The target is a cyclophilin-like domain-containing protein from Lachnospiraceae, and the sequence shown may be just one domain of it. Its site is rich in aromatic side chains: the strands supply E79, L81, N84, E85, Y87, Y89, Y112, N115, C116 and F120, and the loops add N82, F124, S127, Y128 and Y130.

Target sequence: MITVIGCCITTLVSATGCNDDFKITNKSIEIKETYNDKEENAVNTIKVIVGDKTFNATLYDNETTKEFIDMLPITINMEELNNNEKYYYLENSIKTNSYCPKNIEAGDIMLYGSNCLVIFYESFSTSYSYTPIGKIDNPSELSEALGAGDVEVIFEK

Starting binder: QTEEELRQEVEEALAEMEAEPELAETRAELLAAYQSGGSGNEALRQPLGRSKMIMKYLLKARQ

This is the structural model for those sequences.
């Protein structure tokens, strides 16, 4: 029994893949595309005193913070809102440049409207707009220090 | 606080704000949250709390 195996080996010259798609993509090199409103090069540091605790806060360099610094020191009774922030309506409006930060971080200090000073002690997403003032540098004990209700807060240089 | 109690508080706030033209935008924001069906927490509690804060400030400023 003779089996004739017809070997139709068509050797196709396989096109080897060209590595011409050499792309130094800059997308993975966006090293510092960060939202840097809180750069470590902040101009001023202040004290935020709550009971027997003192927190340092780093202020942004903007027109709002210049007006805020000029009113210090202040001692105010801040009111609770939404289990995530304390607020106080200042007697006078100050300059604003409001935007929606999308995300609040614990320790953020902001202005709502033109005269509502806010300290946030929880992190959460928001659709509201604020003028940034600064951030408490180490907020880990902030919520405990502020407590559940109204609280006296001292802001000083 | 139950979801029904929270919705009741929102309905009361909406009614109170209806009489105040200066609160029209604030009321519209709370109403939008109420109508979207956000229930039981942040979706409704946050705008309710803010509405109460603004109402409180308005009443204090009139004194």
């Amino acid at each position: 029994m003779i089996t004739v195996i017809g070997c139709c080996i068509t050797t196709l010259v396989s096109a080897t893949g060209c590595n011409d798609d050499f792309k130094i993509t800059n997308k993975s090199i966006e090293i510092k595309e960060t939202y840097n409103d809180k750069e470590e090069n902040a101009v001023n540091t202040i004290k935020v005193i709550v009971g027997d605790k003192t927190f340092n806060a780093t202020l942004y360099d903007n027109e709002t913070t210049k007006e805020f610094i000029d009113m210090l020191p202040i001692t105010i009774n801040m009111e609770e809102l939404n289990n995530n922030e304390k607020y106080y309506y200042l007697e006078n409006s100050i300059k604003t440049n409001s935007y929606c930060p999308k995300n609040i971080e614990a320790g953020d200090i902001m202005l709502y409207g033109s005269n509502c000073l806010v300290i946030f002690y929880e992190s959460f997403s928001t659709s509201y707009s604020y003028t940034p003032i600064g951030k408490i540098d180490n907020p880990s004990e902030l919520s405990e220090a502020l407590g559940a209700g109204d609280v006296e807060v001292i802001f000083e240089k | 606080q139950t979801e029904e109690e929270l919705r009741q508080e929102v309905e009361e706030a909406l009614a109170e704000m209806e009489a105040e033209p200066e609160l029209a935008e604030t009321r519209a924001e709370l109403l939008a949250a109420y109508q979207s069906g956000g229930s039981g927490n942040e979706a409704l509690r946050q705008p309710l709390g803010r509405s109460k804060m603004i109402m409180k400030y308005l009443l204090k400023a009139r004194q």

All structures and binding changes here are computed, and none is confirmed by measurement.

The 63-residue binder meets the target through helix 3, using Q46, R50, M53, K56 and Y57. Each candidate is built from and compared with the best design so far, the reference. Swaps are always in the binder.

## Tyrosine 57

Is the Y57F variant predicted to be a stronger binder? No, a weaker one. Y57, on helix 3, rests against the target's Y89 and hydrogen-bonds to its N115. Phenylalanine keeps the ring but lacks the hydroxyl, so that bond may matter in this design, though the candidate yields no reliable pose to check.

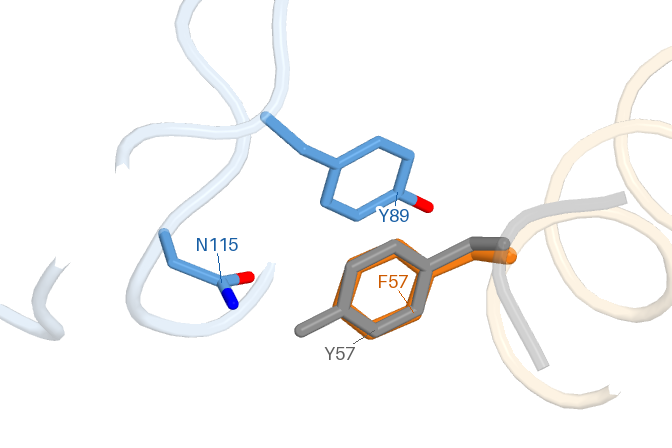
Y57F beside the target's Y89 and N115, with the old side chain gray, the new one orange and target residues blue. Only one of the repeated predictions is pictured each time, with dashes for its possible hydrogen bonds; a bond that most other predictions lack is treated as absent in the text.

## Arginine 50

Which direction does predicted binding move with R50A? Sharply downward. R50 reaches from helix 3 to lie against the target's Y112 and Y128 and hydrogen-bond to Y130. Arginine's long chain and flat, charged tip suit aromatic surroundings, and alanine presumably falls short of them. The candidate's placement is uncertain.

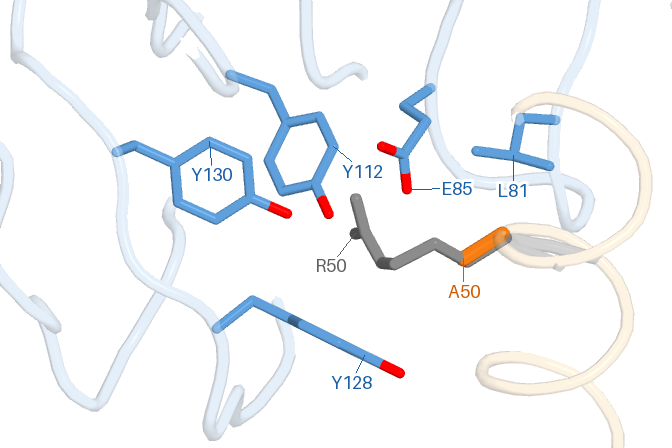
R50A laid onto the earlier pose, among the target's L81, E85, Y112, Y128 and Y130.

## Positions 49 and 57

Is modelled binding preserved in the G49I/Y57H variant? No, it's reduced. G49, on helix 3, only grazes the target's L81 and N82. Isoleucine might crowd them, or histidine might replace the tyrosine poorly, but with two swaps and no trustworthy pose we cannot tell.

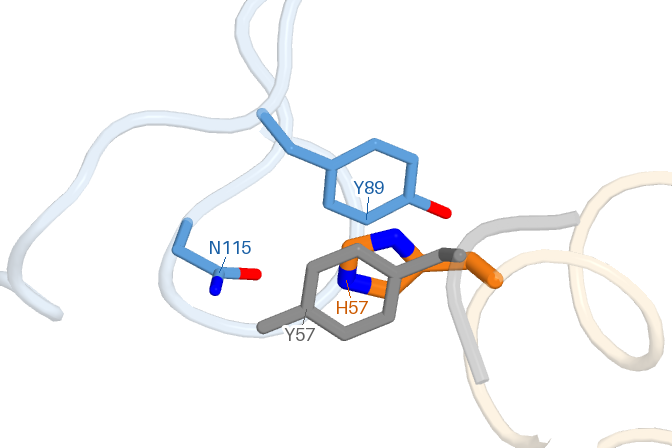
Y57H near the target's Y89 and N115.

## Alanine 33

Is binding expected to be worse or better with A33I? Better, and this candidate becomes the reference. Neither residue at this helix 2 position holds a steady target contact. Elsewhere, the binder's Q46 trades its backbone hydrogen bond with the target's N82 for a hydrogen bond to T126. The larger side chain may act indirectly, but the contacts leave the gain unexplained.

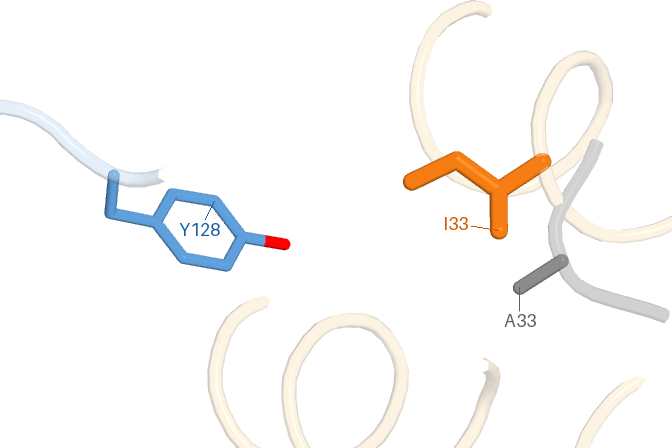
A33I with the target's Y128.

## Moving the arginine

Is G49R/R50Q a stronger binder in the prediction? No, it's far weaker, with no dependable pose. In the current reference, R50 also forms a salt bridge with the target's E85, which neutral glutamine cannot do. An arginine one position earlier points another way around the helix and apparently cannot stand in, though it may do harm of its own.

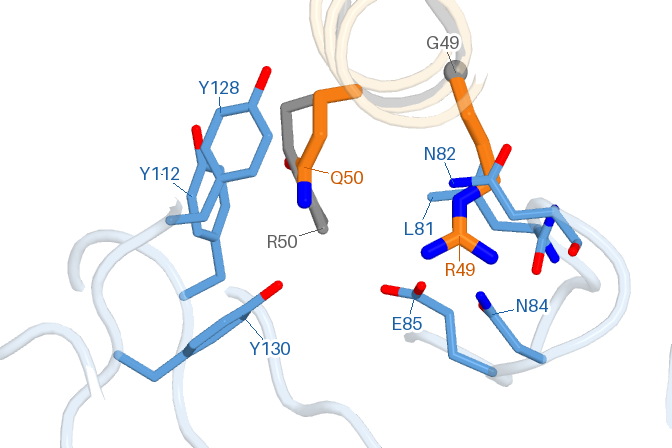
G49R/R50Q laid onto the earlier pose, near the target's L81, N82, E85, Y112, Y128 and Y130.

## Glutamate 29

Which way does computed binding move with E29K? Downward. On helix 2, E29 just brushes the target's Y128, whereas K29 lies against it and hydrogen-bonds to the backbone of S127. The binder's Q46 also regains its bond to N82, and R50 settles against Y130. These added contacts do not explain the decline, so a busier interface need not be a better one.

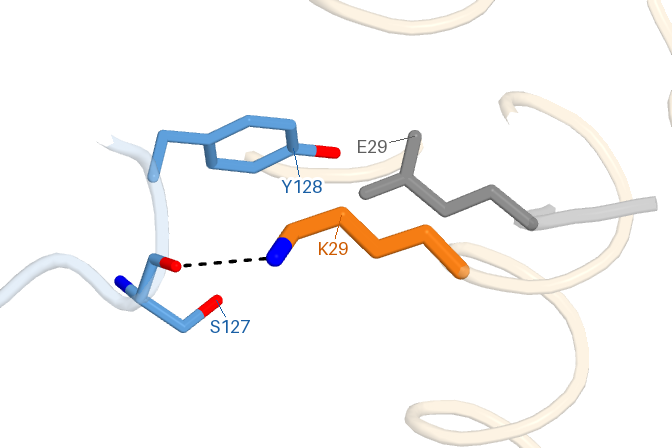
E29K beside the target's S127 and Y128.

## Positions 49 and 50

Does predicted binding survive in G49R/R50G? No, it's greatly reduced, and the pose is uncertain. Glycine offers no side chain to the target's E85 or its tyrosines, and it tends to loosen a helix. Again, R49 does not appear to make up for R50.

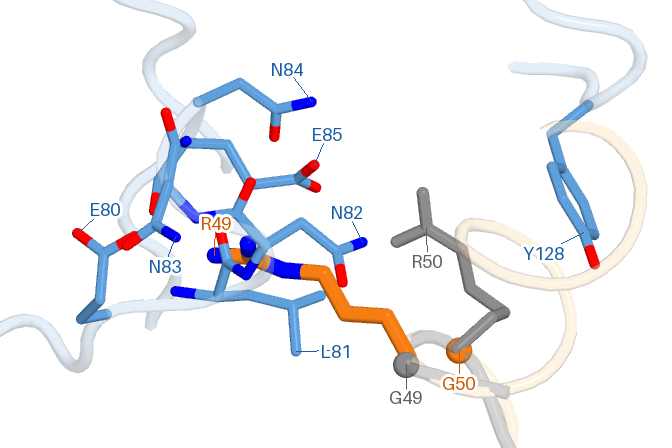
G49R/R50G laid onto the earlier pose, near the target's L81, N82, E85 and Y128.

## Positions 29 and 47

Is modelled binding worse or better with E29K/P47A? Far better, and both swaps enter the reference. P47, on helix 3, hardly reaches the target's Y128, but A47 packs against it in a shifted pose. K29 lies along S127 and Y128 and bonds to the S127 backbone, while I33 now meets Y128 too. Q46 leaves T126 to bond with and rest on N82.

Since E29K alone lowers predicted binding in the same background, adding P47A makes the difference, perhaps because removing proline's rigid ring lets both helices settle around Y128. P47A is not tested alone, so whether it needs K29 remains open.

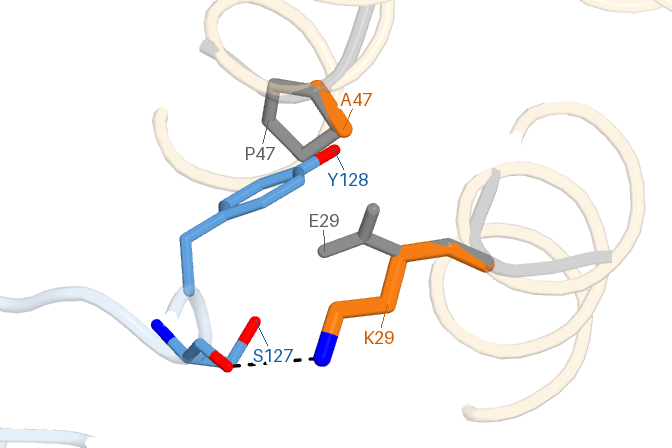
E29K/P47A at the target's S127 and Y128, with the old binder laid onto the new pose.

## Positions 46 and 57

Is the Q46H/Y57W variant expected to bind more strongly? No, far more weakly. H46 keeps glutamine's contacts with the target's N82 and F124, adds another hydrogen bond to N82 and reaches Y128. However, the binder's I33 loses Y128, and W57 stays on Y89 without bonding to N115. The bulkier rings may disturb the fit, but neither can be singled out.

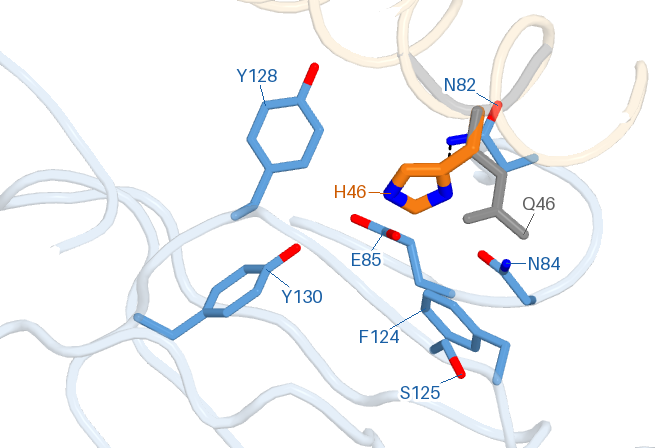
Q46H among the target's N82, F124, Y128 and Y130.

## Positions 25 and 46

Where does predicted binding go with E25L/Q46S? Downward. On helix 2, E25 has no steady target contact, and L25 only skims the target's V4. S46 retains the backbone hydrogen bond to N82 but gives up glutamine's packing against N82 and F124, and the pose shifts. Serine may be too short, although either swap could be responsible.

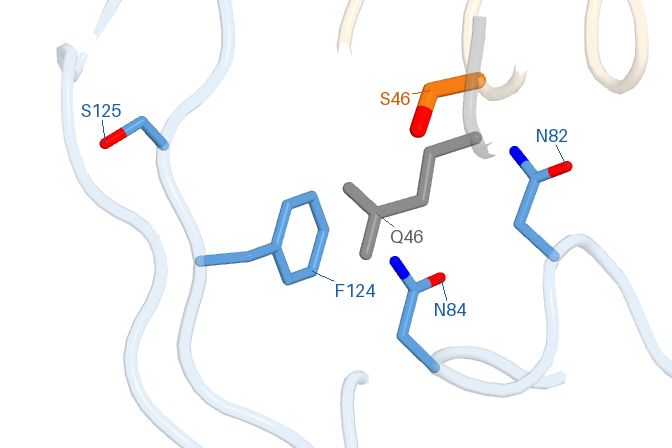
Q46S near the target's N82, N84 and F124.

## Positions 61 and 62

Is computed binding preserved with A61L/R62P? Yes, essentially, and the reference stays. Both positions lie at the end of helix 3, without steady target contact before or after. Even proline seems tolerated, probably because so little helix follows it.

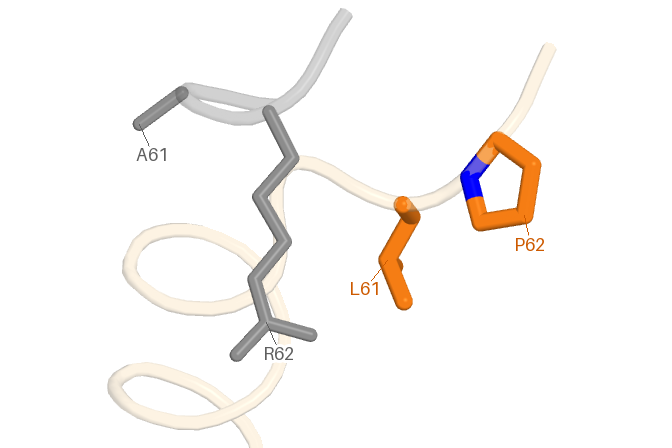
A61L/R62P with the old binder laid onto the new pose and no target residue close enough to draw.

## Positions 58 and 62

Is predicted binding worse or better with L58I/R62E? Neither; it's about the same, and the swaps are not kept. Old and new residues alike make no lasting target contact, which probably explains why even a charge reversal near the end of helix 3 matters little.

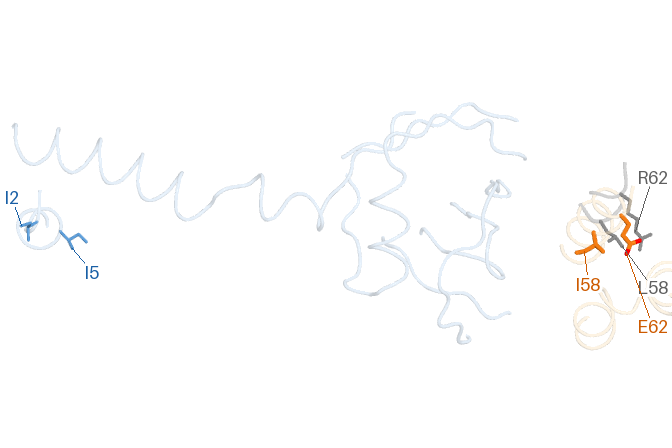
L58I/R62E with the target's I2 and I5.

## Positions 18 and 54

Is E18A/I54V a stronger binder in the model? Yes, stronger, and it becomes the reference. Position 18, on helix 1, has no steady target contact either way. On helix 3, I54 presses against the target's Y112, while the smaller V54 lightly touches Y89 and Y112. The binder's Q46 also loses its packing on F124. Valine might ease crowding, or alanine might steady helix 1, but the contacts give no clear explanation and the swaps are not separated.

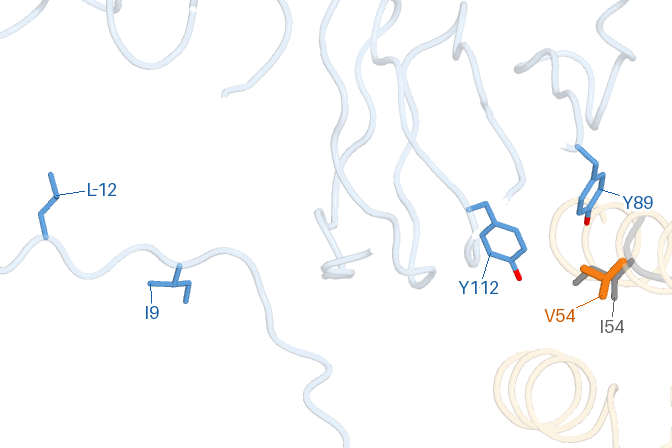
I54V near the target's Y89 and Y112.

## Leucine at 50

Which direction is binding expected to move with R50L? Steeply downward. R50 now packs against the target's L81, Y112, Y128 and Y130, pairs with E85 and hydrogen-bonds to Y130. Leucine keeps only L81 and Y128, and the binder's Q46 stops resting on N82. Hydrophobic bulk seems insufficient where arginine supplies reach, charge and hydrogen bonding together.

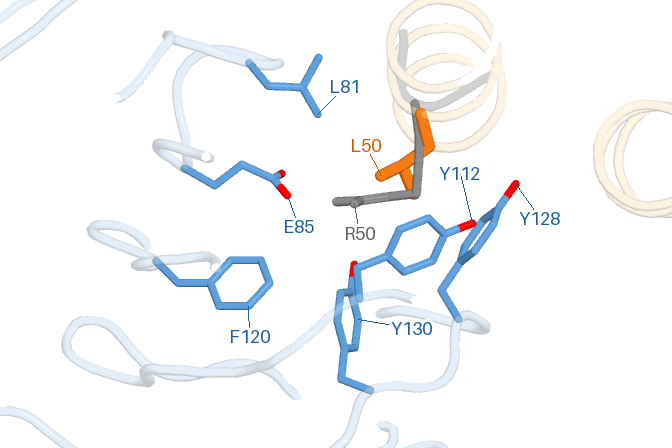
R50L among the target's L81, E85, Y112, Y128 and Y130.

## Position 57 again

Is modelled binding preserved with Y57F in this background? Yes, essentially, and the reference keeps its tyrosine. F57 still lies against the target's Y89 but makes no bond to N115. The same swap lowers predicted binding in the starting design, so the hydroxyl may matter less once the binder has more support around Y128.

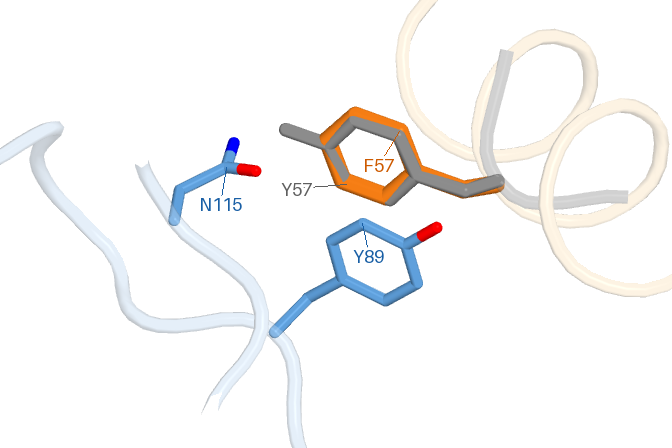
Y57F against the target's Y89 and N115.

## Positions 50 and 54

Is computed binding worse or better with R50L/V54W? Far worse, with no credible pose. Tryptophan could crowd the target's Y89 and Y112, which valine only grazes. Yet R50L alone already causes a large predicted loss, so we learn only that W54 does not rescue it.

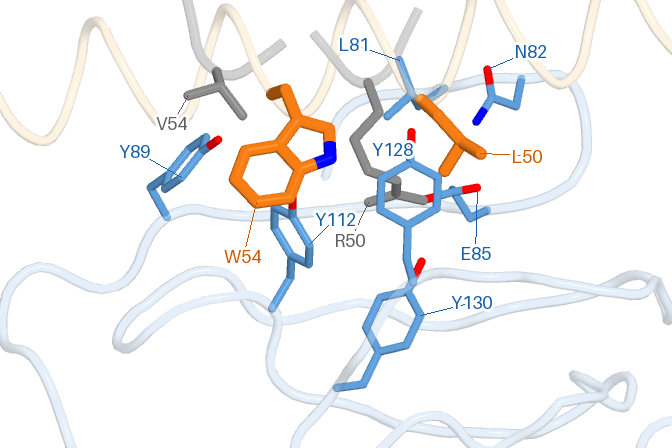
R50L/V54W laid onto the earlier pose, near the target's E85, Y89, Y112, Y128 and Y130.

## What the target wants

The best design carries E18A/E29K/A33I/P47A/I54V. It is predicted to bind far better than the start, with a confidently modelled interface.

Final binder: QTEEELRQEVEEALAEMAAEPELAETRAKLLAIYQSGGSGNEALRQALGRSKMVMKYLLKARQ

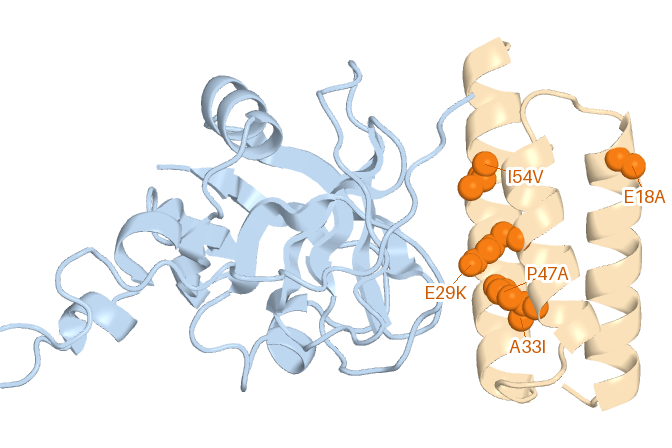
The final complex, with the target pale blue, the binder pale orange and side chains that differ from the start as orange spheres.

Above all, the predictions favor arginine at binder position 50, lying among the target's tyrosines and pairing with E85. They also favor surrounding the target's Y128 with a small A47, a hydrophobic I33 and a long K29 that bonds to the S127 backbone, with the lysine favored only in company with A47.

Along helix 3, the favored design keeps Q46 against the target's N82 and an aromatic ring at 57 against Y89, where tyrosine and phenylalanine do about equally well in the final background. The binder's flexible, hydrophobic M53 covers L81, Y87, Y89, Y112 and C116, and its K56 pairs with E79, though neither is tested by a swap. V54 is favored together with A18, while the end of helix 3 seems tolerant.

The predictions argue against replacing or moving R50. Larger residues at 49, histidine or serine at 46, and histidine or tryptophan at 57 also merit caution, although each appears only alongside another swap.